# Minibinder design against a Cytophagales beta-lactamase-inhibitor-like PepSY-like domain-containing protein

Target sequence: MSSVRILFFASLCCYMLQACQTRTTTDATAVDSTRIGSTDAPPTAVQLTDRLTNLGLTTDSDWRGISLGDAFSTVKGKEKGEPFESDAEHAGYTVEFSNLESADVLYYQTNQNVSAIDADLYLNTKQSAEAHQTDLRAYFTSRYGMPKPANGGLSWSASGKTVTLRDVSKGKDYGLKISIVGGEFRGR

Starting binder: DYYYYYRYNRRKYQLIRRFKRLYRRRFRGYRDYHYYHHEFDYYYDRLEEMAYYSPFEELEEYMEEILQ

Predicted structure:
Amino acid sequence: MSSVRILFFASLCCYMLQACQTRTTTDATAVDSTRIGSTDAPPTAVQLTDRLTNLGLTTDSDWRGISLGDAFSTVKGKEKGEPFESDAEHAGYTVEFSNLESADVLYYQTNQNVSAIDADLYLNTKQSAEAHQTDLRAYFTSRYGMPKPANGGLSWSASGKTVTLRDVSKGKDYGLKISIVGGEFRGR
Amino acid sequence: DYYYYYRYNRRKYQLIRRFKRLYRRRFRGYRDYHYYHHEFDYYYDRLEEMAYYSPFEELEEYMEEILQ
């Protein structure tokens, strides 16, 4: 009974995540829109799938409407609810999704400006982790160019920032870690 | 049928997903997950089992004990 329960749950999650089939259209259009400098909208220039839109990602911010260099005081207006931790140098917010997945997002400040963003995705299945990783890889590549291998993941260096993406899944703990760091943020 | 069952027990599975988040926060700064992964899998299996047949309050109480 327990093993059948686990198999069906995993299958259902995999099936629901296959809804990203619309990505095929996004792939073809994203190459054209970004390179030709569309002025009306970047609808597909940046590979922004429904899955990533549900995370709150946009085509024109570093993470969830917030960019490095923004005034740190604006984080509170962009994230909803109370932070789960907060001190003079950072604030952390939990984002919960309707499918029981969630994220913790930490915003760091240097001289009152956002200087780093760390995101932890807590995902329900291996299939969800793989789908998010695929979408995020395409998204960051479309924005920042080809990545390099780095410490068990991928790294993009562009526009004075370093973005990393790692799959940290192990056992029943499925997850991804994203880090977005300005050139002067050290040891974080 | 298992998906239907999980829908009726959504509060319990929300709690178990919250456990994953809170437990991983304790090791957020560490990449050495050796001790963490052994204990995490053990407790997660226990919580999934309890979600199947135990009241929500017992599940919540056990989760709080683990996270103290």

Every structure and effect on binding described here is a computed prediction, and none was measured.

## 1. Y2V/R25V

Y2V/R25V was predicted to be strongly deleterious, and the starting binder remained the incumbent. Binder Tyr2, in helix 1, had no stable target contact. Arg25, in helix 2, lay against target Phe84, hydrogen-bonded to Thr94 and formed a salt bridge with Asp104. The candidate could not be placed reliably. Short, uncharged valine cannot supply those polar bonds, making R25V the likelier cause.

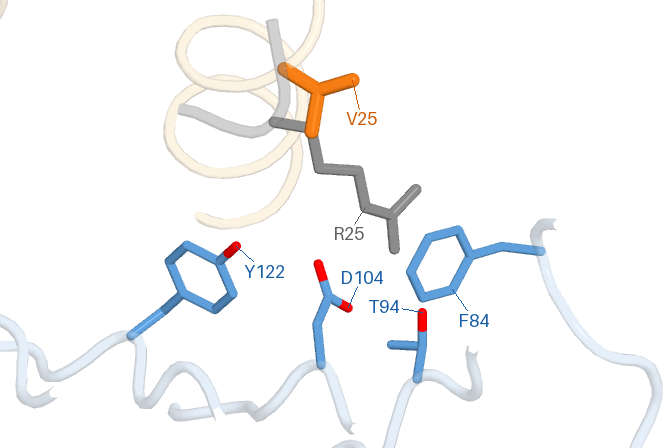
R25V overlaid on the earlier pose near target Phe84, Thr94 and Asp104, with the old side chain gray, the new one orange and target residues blue. Throughout, dashed lines are the polar contacts of just the one model drawn; the discussion ignores those that don't recur across predictions.

## 2. R17F/R25Y

The prediction for R17F/R25Y was strongly deleterious. In helix 2, binder Arg17 had hydrogen-bonded to target Asn124, and the candidate's binding mode was uncertain. Tyrosine at binder position 25 could in principle meet target Phe84, but offers Asp104 no positive charge. Neither mutation was isolated.

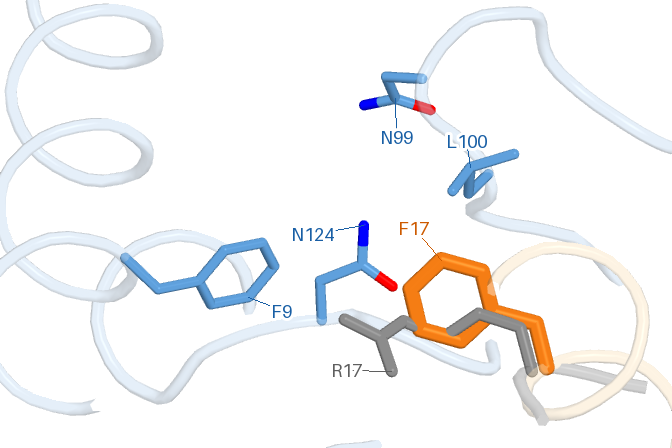
R17F overlaid on the earlier pose near target Leu100 and Asn124.

## 3. Y6D/R21K/R31N

Y6D/R21K/R31N was predicted to be deleterious, with no dependable pose. Binder Tyr6 had been outside the interface, and loop residue Arg31 sat near the like charge of target Arg166. Binder Arg21, in helix 2, had contacted target Thr94, Asp104 and Tyr122 while bonding to Glu96 and Ser102. Lysine keeps the charge but lacks arginine's broad hydrogen-bonding head, which may have mattered.

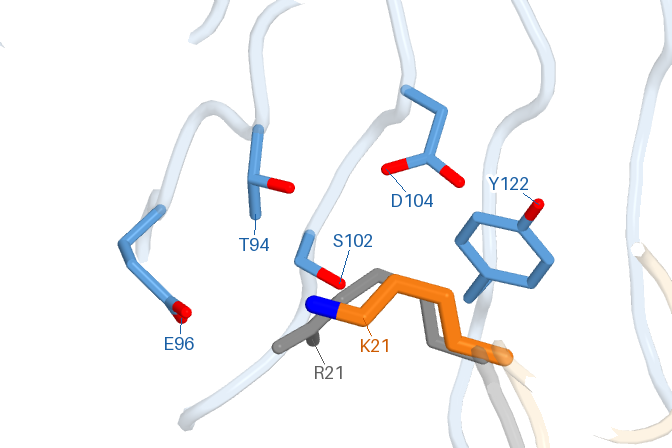
R21K among target Thr94, Glu96, Ser102, Asp104 and Tyr122.

## 4. Y44Q

On its own, Y44Q was predicted to be deleterious. Binder Tyr44, in helix 3, had rested against target Lys172, and the glutamine candidate had no well-defined placement. The contacts did not establish why this substitution hurt.

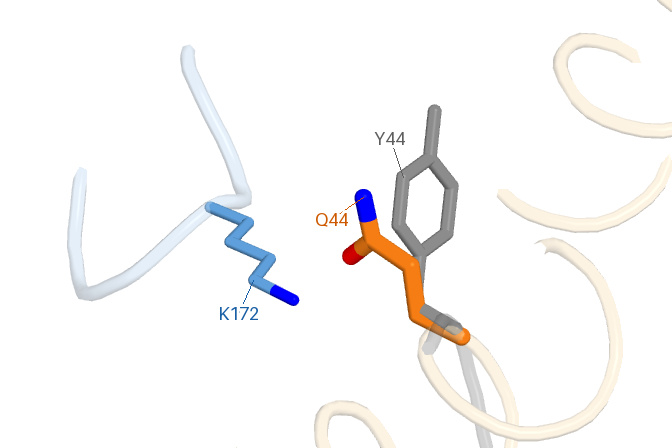
Y44Q beside target Lys172.

## 5. R21D/F40Y/E48D

A strongly deleterious effect was predicted for R21D/F40Y/E48D. In helix 3, binder Phe40 had leaned on target Lys172 and Asp173, and binder Glu48 had paired with Lys172. The new pose was unresolved, but charge reversal at binder position 21 was the obvious suspect, since aspartate would face target Glu96 and Asp104.

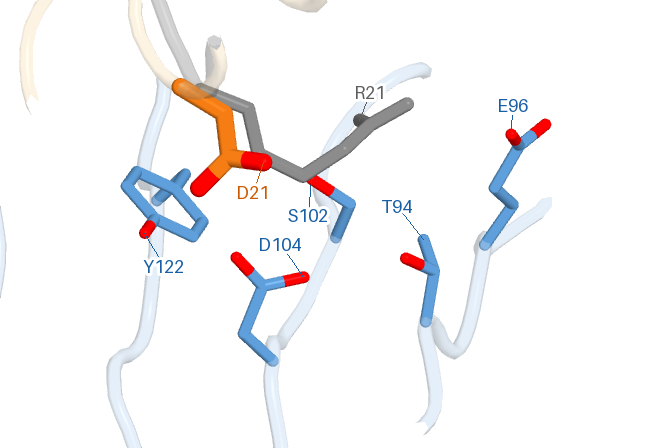
R21D overlaid on the earlier pose near target Glu96, Ser102 and Asp104.

## 6. R17A/F27Y

R17A/F27Y was predicted to be beneficial and became the incumbent. Binder Ala17 gave up arginine's hydrogen bond to target Asn124 and instead touched Leu100, a suitable partner for a methyl group. Binder position 27 made no stable contact with either side chain.

The pose shifted, and binder Arg24 gained a hydrogen bond to the backbone of target Tyr174 while losing its packing against Asp173. A smaller residue 17 may have let helix 2 settle differently, though the mutations were not separated.

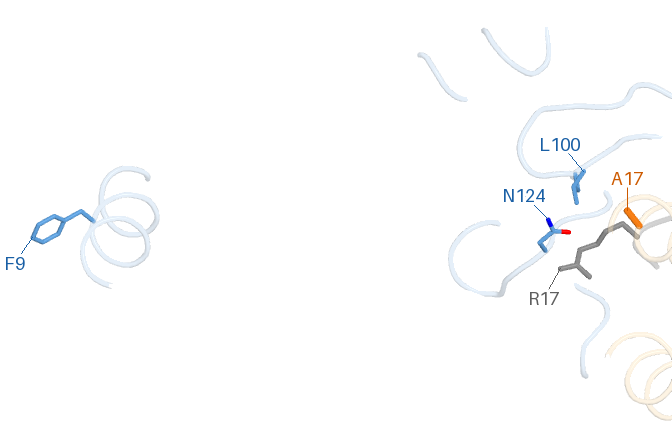
R17A near target Leu100 and Asn124.

## 7. Y13R/H34E/Y44A

The combination Y13R/H34E/Y44A was predicted to be beneficial and was carried forward. Binder Arg13, in helix 2, lay against target Leu100, which tyrosine had only grazed. In helix 3, Glu34 formed a salt bridge with target Lys170 where histidine had made no stable contact. Binder Ala44 let go of target Lys172, so the tyrosine was dispensable in this setting.

As the binder moved, its Arg31 paired with target Asp173 and its Asp32 with target Arg166. Binder Lys20, Arg21 and Arg24 lost hydrogen bonds to target Leu123, Ser102 and Leu121, respectively. Better charge matching plausibly outweighed those losses, but no single mutation could be credited.

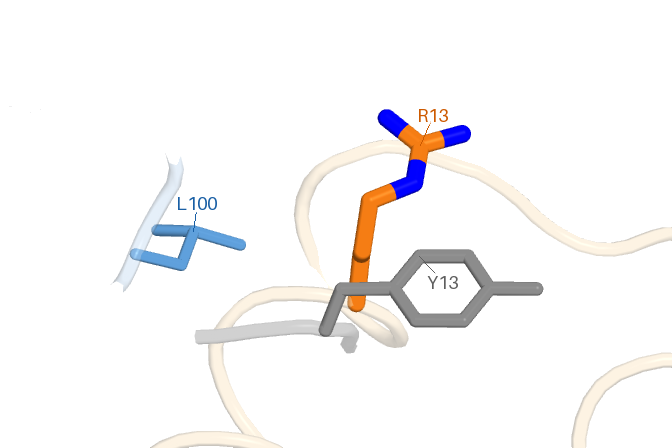
Y13R beside target Leu100.

## 8. R28K/D41T

R28K/D41T was predicted to be strongly deleterious. Binder Arg28, in the loop after helix 2, had formed a salt bridge with target Glu85. Binder Asp41, in helix 3, had fitted against target Gly171 and Lys172 and hydrogen-bonded to the Lys172 backbone. The candidate was not placed with confidence, and either change could have disturbed these polar contacts.

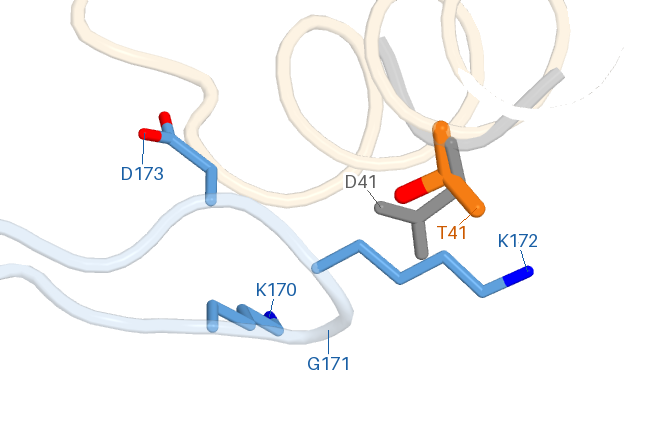
D41T overlaid on the earlier pose near target Gly171 and Lys172.

## 9. R13V/H37F

For R13V/H37F, the predicted effect was strongly deleterious. Binder Val13 hardly reached target Leu100, while Phe37, in helix 3, kept histidine's contact with target Lys170. The salt bridges from binder Asp32 to target Arg166 and binder Glu34 to target Lys170 disappeared. Their loss may explain the result, but could not be traced to either mutation.

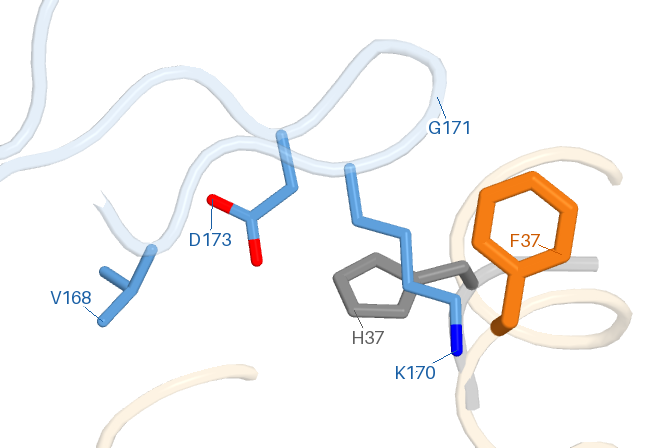
H37F near target Val168, Lys170 and Asp173.

## 10. Q14M/R25H/R28Q

Q14M/R25H/R28Q was predicted to be strongly deleterious and yielded no reliable complex. Binder Gln14, in helix 2, had touched target Leu100, which methionine could plausibly also do. The other mutations removed the positive charges facing target Asp104 and Glu85, the more likely problem.

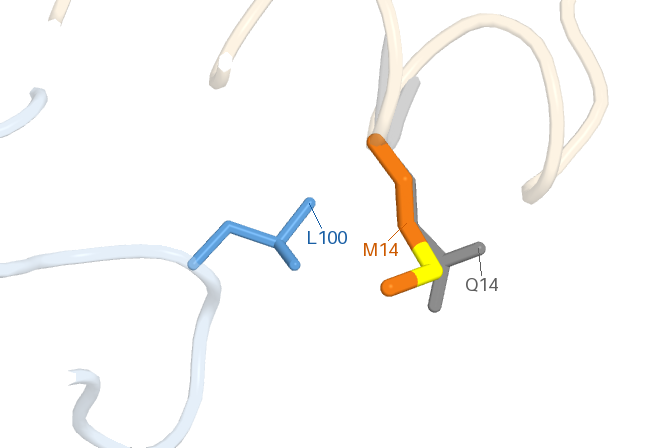
Q14M overlaid on the earlier pose beside target Leu100.

## 11. F40L

The single mutation F40L was predicted to be strongly deleterious. Binder Leu40 kept contact with target Asp173 but lost Lys172, and the pose shifted. Hydrophobicity alone was apparently insufficient: the broad phenyl ring probably spanned this target loop better.

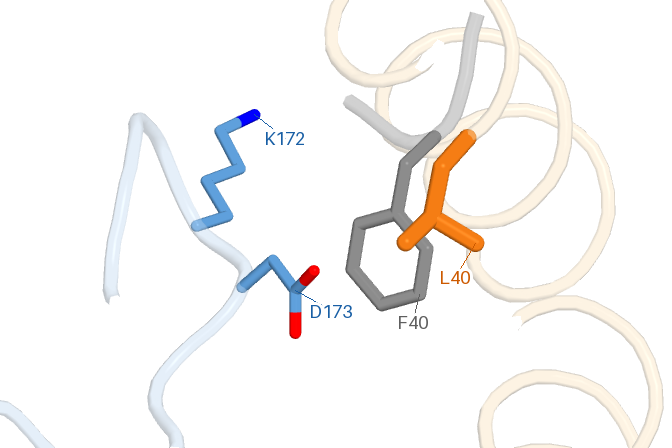
F40L beside target Lys172 and Asp173.

## 12. R31L/H37Y/D41W

R31L/H37Y/D41W had a strongly deleterious predicted effect, and its placement was uncertain. In the incumbent, binder Arg31 paired with target Asp173, binder His37 touched target Lys170, and binder Asp41 bonded to the target's Lys172 backbone. Larger aromatics may have crowded that loop, although the individual effects were unknown.

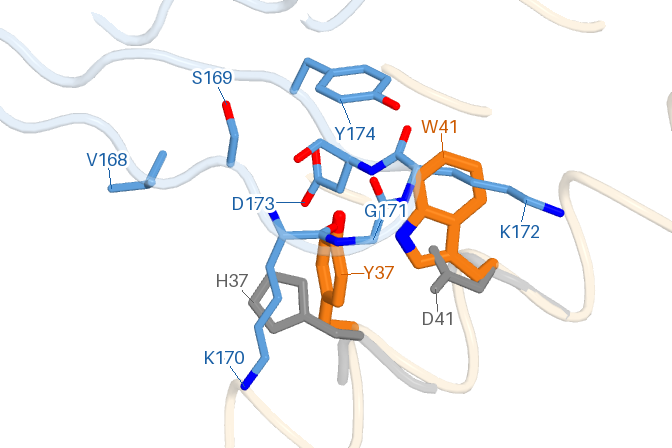
D41W and H37Y overlaid on the earlier pose along target Val168 to Tyr174.

## 13. R28W/D41S

R28W/D41S was predicted to be strongly deleterious. In a shifted pose, binder Trp28 left target Glu85 for a patch including Asp120, Tyr122, Val168 and Lys177, and hydrogen-bonded to Asp173. Binder Ser41 made no stable contact.

Binder Glu34 gained packing against target Lys170, but binder Arg31 and Tyr36 lost their bonds to target Asp173, and binder Asp32 lost target Arg166. The tryptophan's extensive contact seemingly did not compensate for the broken polar network.

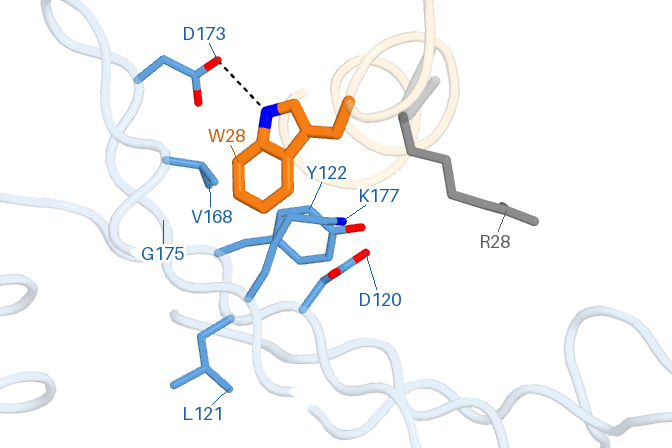
R28W among target Asp120, Tyr122, Val168, Asp173 and Lys177.

## 14. R25M

Taken alone, R25M was predicted to be strongly deleterious, leaving no trustworthy pose. Methionine is long enough that it might cover target Phe84, but it cannot replace arginine's bonds to Thr94 and Asp104. This isolated change suggested that binder position 25 needed the charged head, consistent with the valine, tyrosine and histidine candidates.

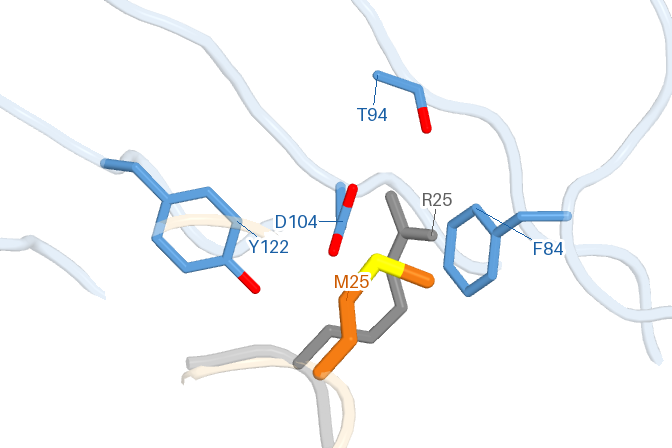
R25M overlaid on the earlier pose near target Phe84, Thr94 and Asp104.

## 15. R21A/D41E

A strongly deleterious outcome was predicted for R21A/D41E, whose binding mode was unresolved. Alanine removed the binder side chain that had paired with target Glu96 and touched Thr94 and Tyr122. Glutamate kept the charge of binder Asp41, but its extra length may have fitted the target's Lys172 backbone poorly. Either could have been responsible.

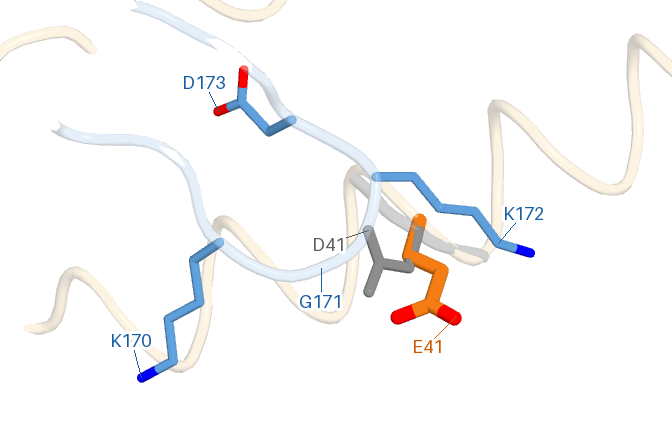
D41E overlaid on the earlier pose near target Gly171 and Lys172.

## 16. R31V

R31V was predicted to be beneficial and replaced the incumbent. This binder loop position traded a salt bridge with target Asp173 for nonpolar contact with target Val168. In the adjusted pose, binder Arg21 regained its hydrogen bond to target Ser102, while binder Arg24 regained the target's Leu121 backbone and formed a salt bridge with target Asp120. A compact hydrophobic residue may have allowed helix 2 to seat more fully.

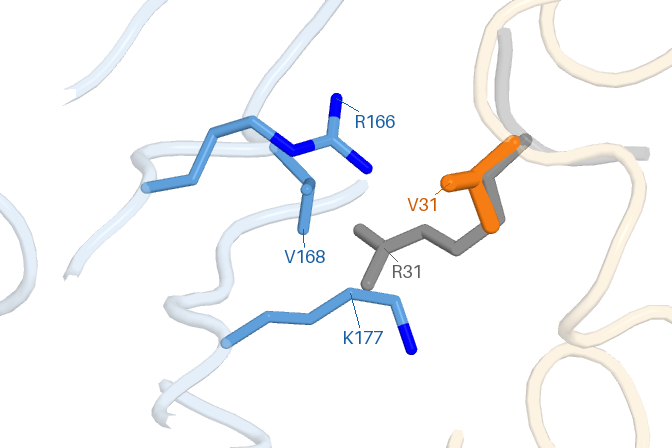
R31V near target Arg166, Val168 and Lys177, with the old binder overlaid on the new pose.

## 17. R21W/R26K

R21W/R26K was predicted to be strongly deleterious, and the candidate could not be positioned reliably. Binder Arg26, in helix 2, had no stable target contact, so suspicion fell on position 21. Tryptophan there would add bulk near target Tyr122 while removing the charge that paired with Glu96.

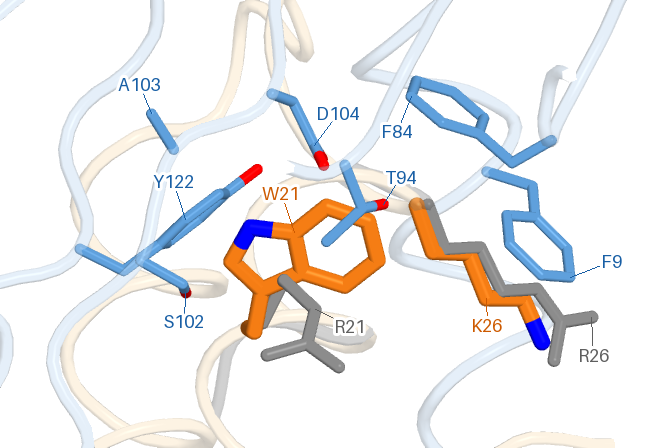
R21W and R26K overlaid on the earlier pose, with target Thr94, Ser102, Asp104 and Tyr122.

## What the predictions favor

The best design was candidate 16, carrying Y13R/R17A/F27Y/R31V/H34E/Y44A. It had a confidently modelled interface and was predicted to be a large improvement on the start.

Final binder: DYYYYYRYNRRKRQLIARFKRLYRRRYRGYVDYEYYHHEFDYYADRLEEMAYYSPFEELEEYMEEILQ

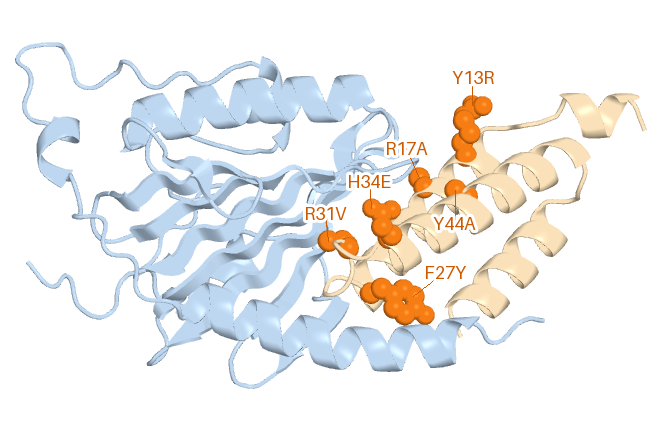
The final complex, with the target pale blue, the binder pale orange and side chains differing from the start as orange spheres.

Against the target's acidic strands, the predictions favored arginine at binder positions 21, 24, 25 and 28, meeting target Glu96, Asp120, Asp104 and Glu85, respectively. Every candidate replacing binder Arg21, Arg25 or Arg28 fared worse, although only Arg25 was changed alone and Arg24 was never varied.

The target's basic side favored acids: binder Asp32 for target Arg166, binder Glu34 for target Lys170, and binder Asp41 and Asp45 for the backbone and side chain of target Lys172. Binder Phe40 supplied an aromatic face to the same loop, flanked by His37 and Tyr36. A compact nonpolar residue at binder position 31 suited target Val168, and binder Gln14 covered target Leu100. Alanine was accommodated at binder positions 17 and 44.

The predictions argued against neutralizing the central arginines, trading Phe40 for leucine, or gaining bulky contacts at the expense of the polar network. Changes to binder Asp41 also warranted caution, though none was tested alone.